Engineer: A tryptophan sits on a strand at this site on the target, a DUF6174 domain-containing protein from Bacterioplanoides sp. The binder is a 78-residue minibinder.

The target sequence is: MKSSYLMLMLGITTGCSWLAHSPAEAPENYTMRVTQQCFCHPQFSGPFDIEIRQGAPYRAVRSSDGKAIPLSWVGNEVPDLAVIMRRIQQAEAQAAYQLEINWSDEAGIPSSVYIDRSEMIADDEVTYRIENFQRL

The starting binder is: MRLRIRRAPDGRPRRLAPDAGSYRFTSTDGSVYEPYLRLNGDEVLYIRVEKDPDDDDAAALELLRRTFDRYAARLLAA

Predicted complex (target, then binder):
Amino acid sequence: MKSSYLMLMLGITTGCSWLAHSPAEAPENYTMRVTQQCFCHPQFSGPFDIEIRQGAPYRAVRSSDGKAIPLSWVGNEVPDLAVIMRRIQQAEAQAAYQLEINWSDEAGIPSSVYIDRSEMIADDEVTYRIENFQRL
Amino acid sequence: MRLRIRRAPDGRPRRLAPDAGSYRFTSTDGSVYEPYLRLNGDEVLYIRVEKDPDDDDAAALELLRRTFDRYAARLLAA
Repeated sequence: MKSSYLMLMLGITTGCSWLAHSPAEAPENYTMRVTQQCFCHPQFSGPFDIEIRQGAPYRAVRSSDGKAIPLSWVGNEVPDLAVIMRRIQQAEAQAAYQLEINWSDEAGIPSSVYIDRSEMIADDEVTYRIENFQRL
Repeated sequence: MRLRIRRAPDGRPRRLAPDAGSYRFTSTDGSVYEPYLRLNGDEVLYIRVEKDPDDDDAAALELLRRTFDRYAARLLAA
């Protein structure tokens, strides 16, 4: 009786990690360096080193000089991983003109994402870059 | 590994049809699959997965299949 239950538990933990580029959920606790290229104010381009704890911004600095940025930017003008994953979902749902996702040799977390929502609108494309991703 | 999806208007230089089940994956390193869908109306989607040499072949094919199935499901829902 108990051995068949254990076999089911062992079968669940493998094979899904590269599917984490399917945007189920961002980890609750992590650090990363994020850069975005957009038609937005250059102060939000980064790179920024951000730390998320319990799903909320905990610390964030501009990578170039280590100076703190407002935590209220993180998840808004400065994308965290949850925002980037939501943008991928939206691009797929809205059949964006072009969507490109690159993964590093670590499964699950994109190293870059490019979205161009409309061929006819020149200023609605964005690129996200993620570096130094670490779960805490 | 890279996933690229590009939408194009139906330009009609040649007839395109869904190639169901033809995820051809050559086991040579850097092999590229680029299936397409003719969506309802005038849209054509190109879906491409590029595998790095150390990526698993089955993982690349599964990513391609899931992406194709997500877009095909939207066609059926419309």

How do they meet?

Analyst: Every structure and outcome here is computed, and nothing is measured. The binder's first strand pairs with the target strand running from Tyr97 to that tryptophan, Trp103, while its helix lies against target Glu92 and Ala93. Each design is compared with the parent, the best one so far.

Engineer: What happens on changing binder isoleucine 5 to leucine?

Analyst: Ile5 makes a backbone hydrogen bond with target Leu99 and rests against it. The predicted effect is strongly negative, with no reliable placement of the binder. Isoleucine branches at the beta carbon, which suits a strand, and leucine's different shape may fit poorly here.

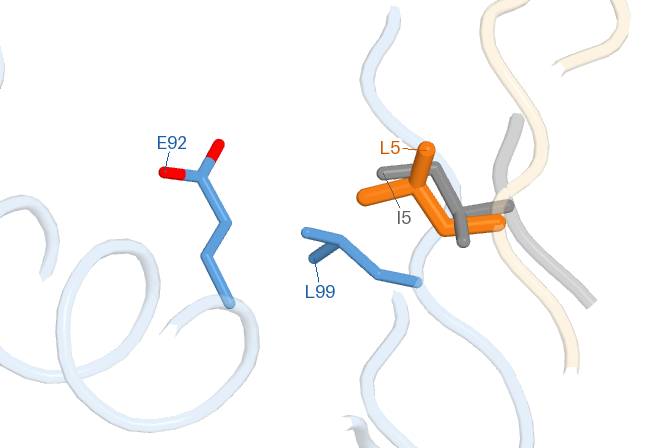
Isoleucine 5 to leucine near target Glu92 and Leu99, with the old side chain gray, the new one orange and target residues blue. Only one of the repeated predictions is pictured each time, with dashes for its possible hydrogen bonds; the text follows the consensus of the predictions, so the two can differ.

Engineer: And binder leucine 3 to tyrosine?

Analyst: Leu3 pairs with the backbone of target Ile101 and leans on Trp103. This mutation has a large negative predicted effect. The binding mode becomes uncertain, perhaps because a rigid ring cannot fit where leucine does.

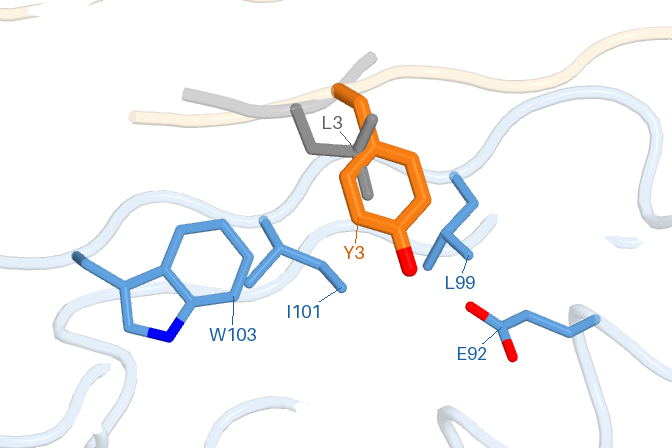
Leucine 3 to tyrosine, overlaid on the parent's pose, with target Leu99, Ile101 and Trp103.

Engineer: What about isoleucine 5 to valine with alanine 59 to glutamate?

Analyst: Ile5 lies against target Leu99, and Ala59, in the binder's helix, has no steady partner. The predicted effect is positive, making this the parent. Val5 preserves the Leu99 contacts, and Glu59 grazes target Cys16, Ser17, Trp18 and His21. The pose shifts, bringing binder Leu3 against Ile101 and Tyr71 against Ala95. Valine's beta branch plausibly suits the strand, but either mutation could be responsible.

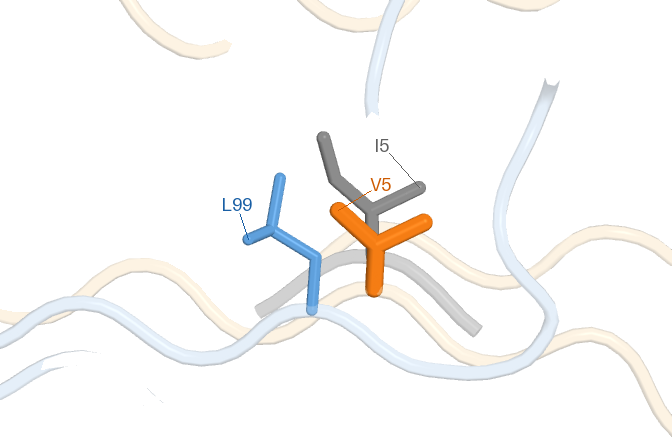
Isoleucine 5 to valine beside target Leu99.

Engineer: Suppose binder arginine 74 goes to alanine and alanine 78 to glutamine?

Analyst: Arg74 lies across target Ala93, Gln94 and Ala95, while Ala78 makes no lasting contact. Together they have a positive predicted effect, and both carry forward. Ala74 still meets the target alanines, Gln78 brushes Gln94 and Ala95, and in the shifted pose binder Glu59 settles against His21. The helix end may sit more comfortably, though neither mutation can be credited alone.

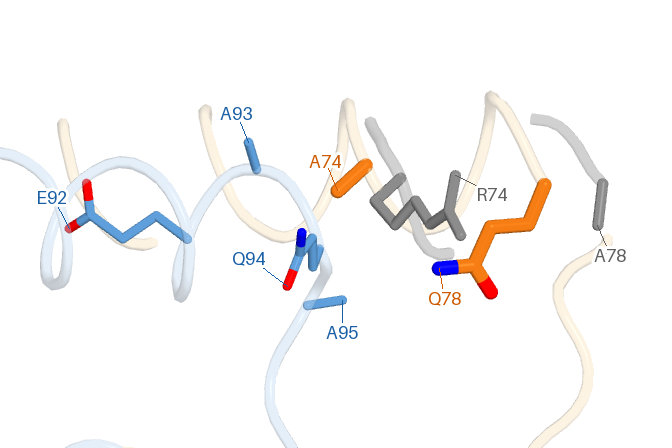
Arginine 74 to alanine and alanine 78 to glutamine, with target Glu92 through Ala95.

Engineer: How does leucine 64 to alanine fare?

Analyst: Leu64 is in the binder's helix, without steady target contact. The predicted effect is positive, so this becomes the parent. Ala64 has no partner either, but the pose moves and binder Met1 comes to rest on target Trp103. The benefit is probably indirect, through how the binder seats itself.

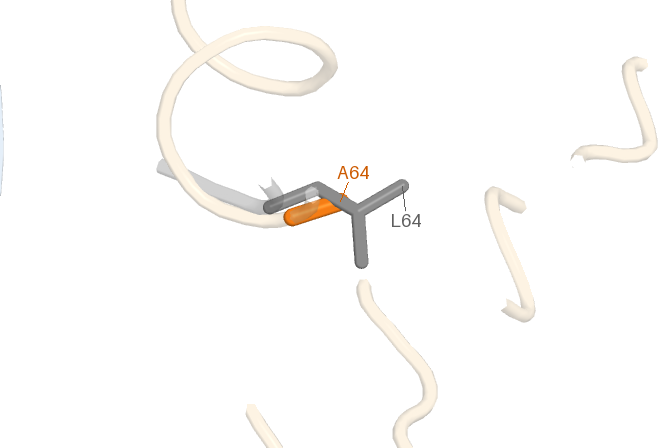
Leucine 64 to alanine, with no target residue near enough to draw.

Engineer: Take arginine 7 to phenylalanine, arginine 70 to tyrosine, tyrosine 71 to lysine and glutamine 78 to isoleucine.

Analyst: Binder Arg7 pairs with target Tyr97 and hydrogen-bonds to the Ala95 backbone. Arg70 forms a salt bridge with Glu92. Tyr71 covers Glu92, Ala95 and Ala96, bonding to the Ala96 backbone, and Gln78 bonds to the Gln94 backbone. For this set the predicted effect is strongly negative, and no dependable complex emerges. Removing so many polar anchors probably costs too much, but the blame cannot be divided.

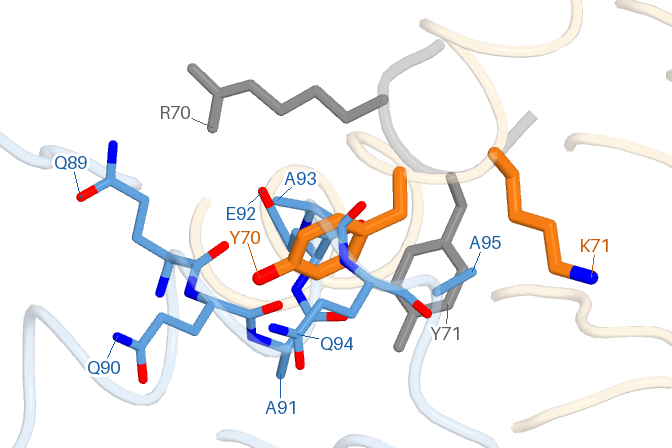
Tyrosine 71 to lysine and arginine 70 to tyrosine, overlaid on the parent's pose, with target Gln89 through Ala95.

Engineer: What of aspartate 10 to valine and aspartate 54 to lysine?

Analyst: Both aspartates occupy binder loops and hold nothing on the target. The predicted effect is neutral, and the parent stays. Val10 just reaches target Ser118 and Met120, and Lys54 finds no partner, so these charges seem to matter little.

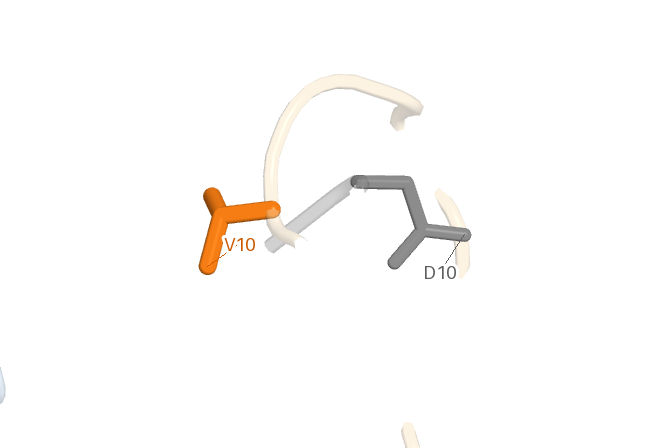
Aspartate 10 to valine, with the old binder overlaid on the new pose and no target residue close enough to show.

Engineer: And proline 13 to alanine?

Analyst: Pro13 is another binder loop residue lacking a steady contact. The predicted effect is negligible, so the mutation is not kept. Alanine makes no contact either, and the loop apparently does not need proline's rigidity.

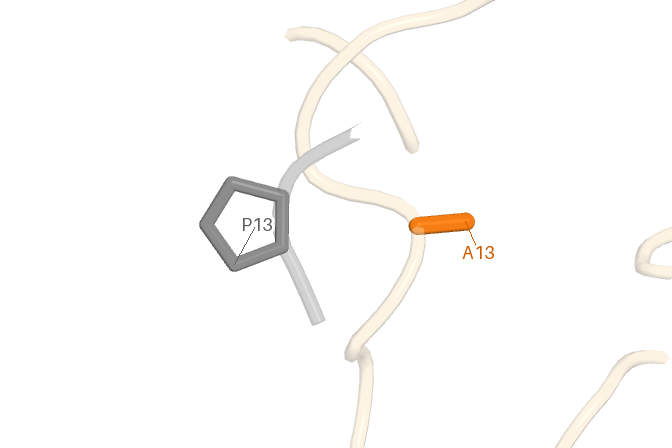
Proline 13 to alanine, with the old binder overlaid on the new pose and no target residue in drawing range.

Engineer: Consider leucine 3 to phenylalanine, arginine 4 to histidine, glutamate 59 to histidine and arginine 70 to tyrosine.

Analyst: Binder Leu3 nestles against target Ile101 and Trp103, and Arg4 against Glu100. Glu59 touches Leu19 and hydrogen-bonds with Ala20 and His21, while Arg70 bridges to Glu92. A large negative effect is predicted, with no trustworthy pose. A ring at position 3 may again be the trouble, although the lost salt bridge or the other mutations could contribute.

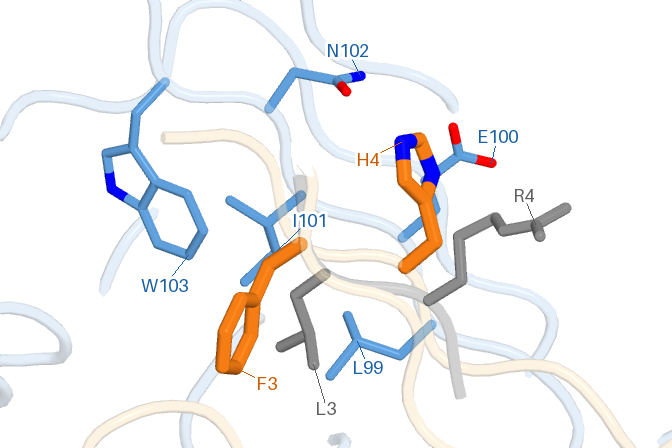
Leucine 3 to phenylalanine and arginine 4 to histidine, overlaid on the parent's pose, with target Leu99 through Trp103.

Engineer: What does leucine 3 to histidine do by itself?

Analyst: It replaces the binder leucine lying against target Ile101 and Trp103. The predicted effect is sharply negative. The binder finds no convincing position, which suggests that this hydrophobic patch rejects even a smaller, more polar ring.

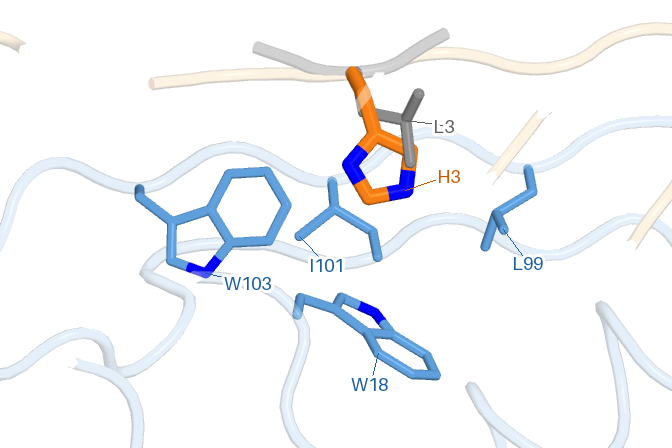
Leucine 3 to histidine, overlaid on the parent's pose, with target Trp18, Leu99, Ile101 and Trp103.

Engineer: How about alanine 8 to isoleucine with aspartate 19 to arginine?

Analyst: Neither Ala8, on the binder's first strand, nor Asp19, in a loop, steadily touches the target. The predicted effect is negative, and the parent stands. The new side chains make no contact either. Binder Arg6 gains target Gln98 and Glu62 gains Leu19, but Leu3 loses its side-chain contact with Ile101, Arg7 loses Ala96 and Pro9 loses Glu119. The cause appears indirect.

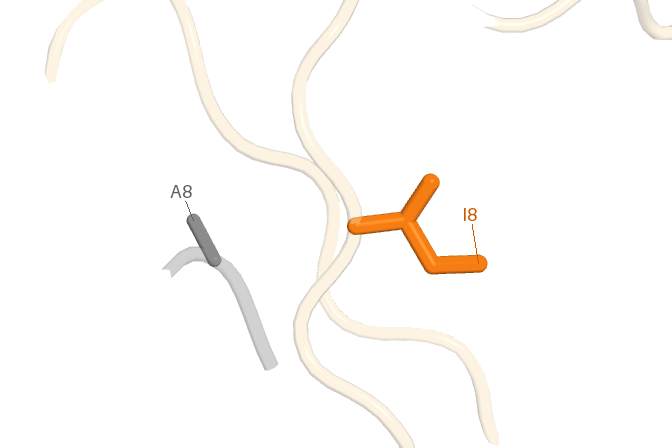
Alanine 8 to isoleucine, with the old binder overlaid on the new pose and no target residue near enough to include.

Engineer: And alanine 8 to isoleucine with tyrosine 23 to serine, arginine 24 to valine and proline 35 to leucine?

Analyst: All sit on binder strands, without lasting target contacts. Here the predicted effect is positive, and all four enter the parent. Only Leu35 reaches the target, grazing Leu10. The pose shifts, and binder Arg7 stops lying against Ala95 and Ala96. Contacts do not explain the gain, though replacing a strand proline might steady the sheet. Ile8 has now appeared with opposite outcomes, so its own role is unclear.

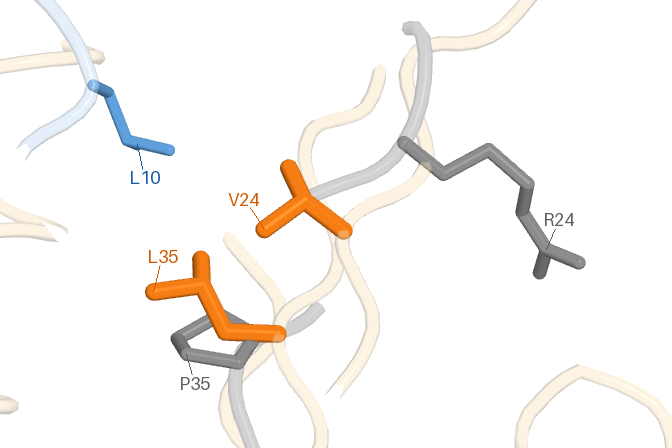
Arginine 24 to valine and proline 35 to leucine, with target Leu10 and the old binder overlaid on the new pose.

Engineer: What follows from leucine 35 to arginine and alanine 74 to lysine?

Analyst: Binder Leu35 skims target Leu10, and Ala74 sits against Ala93 and Ala95. The predicted effect is neutral, leaving the parent in place. Arg35 loses Leu10, Lys74 adds Gln94, and the pose shifts so that binder Glu59 meets Leu19 and bonds to the Ala20 backbone. Both positions seem tolerant, unless the changes cancel.

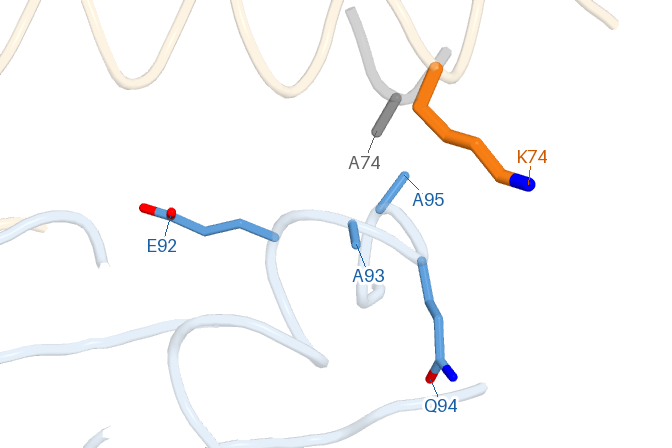
Alanine 74 to lysine, with target Glu92 through Ala95.

Engineer: And arginine 6 to leucine with arginine 7 to valine?

Analyst: Binder Arg6 lies along target Gln98. Arg7 pairs with Tyr97, rests on it and bonds to the Ala95 backbone. The predicted effect is heavily negative, and the complex is no longer well defined. Short hydrophobic side chains probably cannot replace the arginines' reach and hydrogen bonding, though their separate shares are unknown.

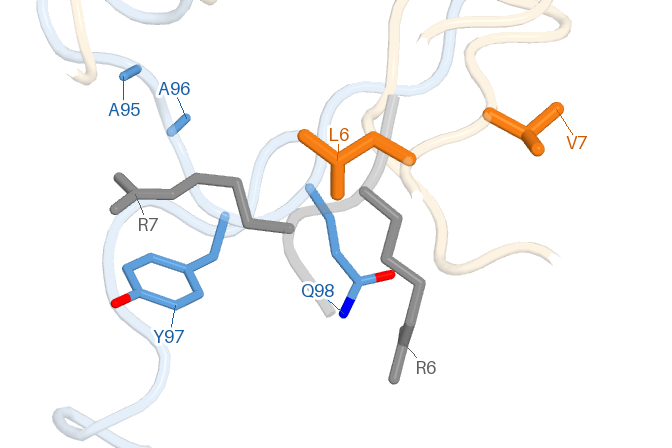
Arginine 7 to valine and arginine 6 to leucine, overlaid on the parent's pose, with target Ala95 through Gln98.

Engineer: What about leucine 3 to valine, arginine 4 to lysine, leucine 35 to alanine and leucine 37 to isoleucine?

Analyst: Binder Leu3 contacts target Ile101 and Trp103, Arg4 lightly touches Leu99 and Glu100, Leu35 brushes Leu10, and Leu37 meets Tyr5. This combination has a negative predicted effect and is dropped. Val3 retains only its backbone pairing, Lys4 lies against Glu100, and Ala35 and Ile37 lose touch. As the pose shifts, binder Val5 loses its side-chain contact with Leu99, and Leu63 leaves Trp103. Thinner hydrophobic packing is the likely cause, with no single mutation isolated.

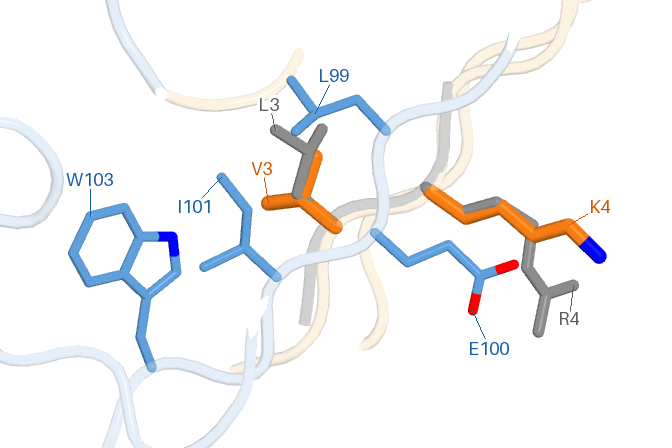
Leucine 3 to valine and arginine 4 to lysine, with target Leu99, Glu100, Ile101 and Trp103.

Engineer: And arginine 7 to tryptophan?

Analyst: Binder Arg7 holds target Tyr97 and hydrogen-bonds to the Ala95 backbone. The predicted effect is strongly negative. Trp7 keeps the Tyr97 contacts but loses the Ala95 bond, and the shifted pose takes binder Ala74 away from Ala95. Bulk apparently cannot substitute for arginine's long, flexible hydrogen-bond donor.

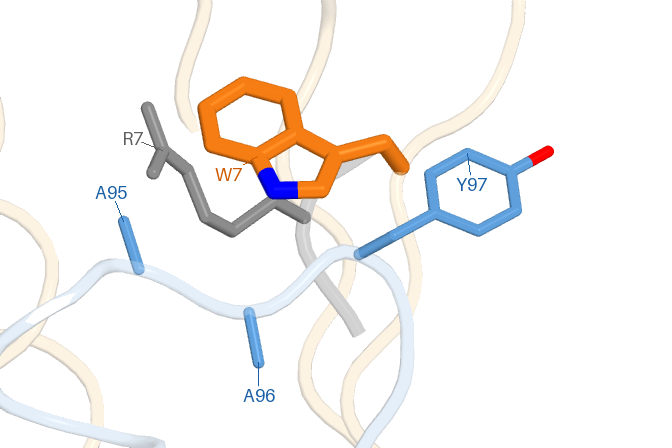
Arginine 7 to tryptophan, with target Ala95, Ala96 and Tyr97.

Engineer: Which design is best overall?

Analyst: The one carrying Val5, Ile8, Ser23, Val24, Leu35, Glu59, Ala64, Ala74 and Gln78. It is predicted to be far better than the start, with a confidently modelled interface.

Its sequence is: MRLRVRRIPDGRPRRLAPDAGSSVFTSTDGSVYELYLRLNGDEVLYIRVEKDPDDDDAEALELARRTFDRYAAALLAQ

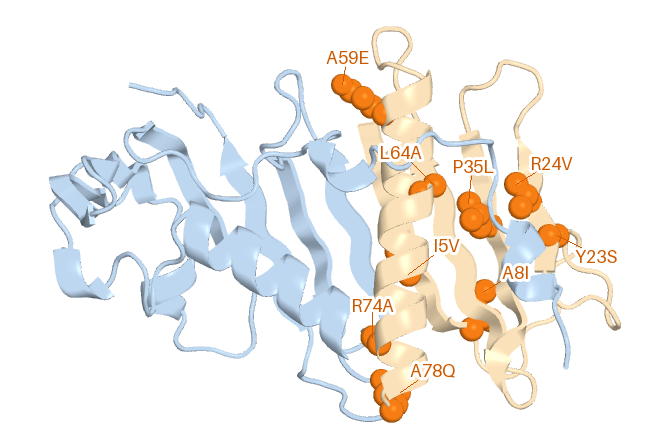
The final complex, with the target pale blue, the binder pale orange and side chains that differ from the start as orange spheres.

Engineer: So what does this target want?

Analyst: The predictions favor a binder strand paired along target Tyr97 to Trp103. That strand does best with leucine at position 3 against Ile101 and Trp103, a beta-branched residue at 5 against Leu99, and arginine at 7 reaching the Ala95 backbone. They also support keeping binder Arg70 for Glu92, Tyr71 for Ala96 and Gln78 for Gln94, although these change only in groups. Binder Leu63 on Trp103 and Leu37 on Tyr5 add hydrophobic contact, while loop positions 10, 13 and 54 look permissive. The predictions disfavor rings at 3, probably valine there too, leucine at 5, and hydrophobic replacements for Arg7.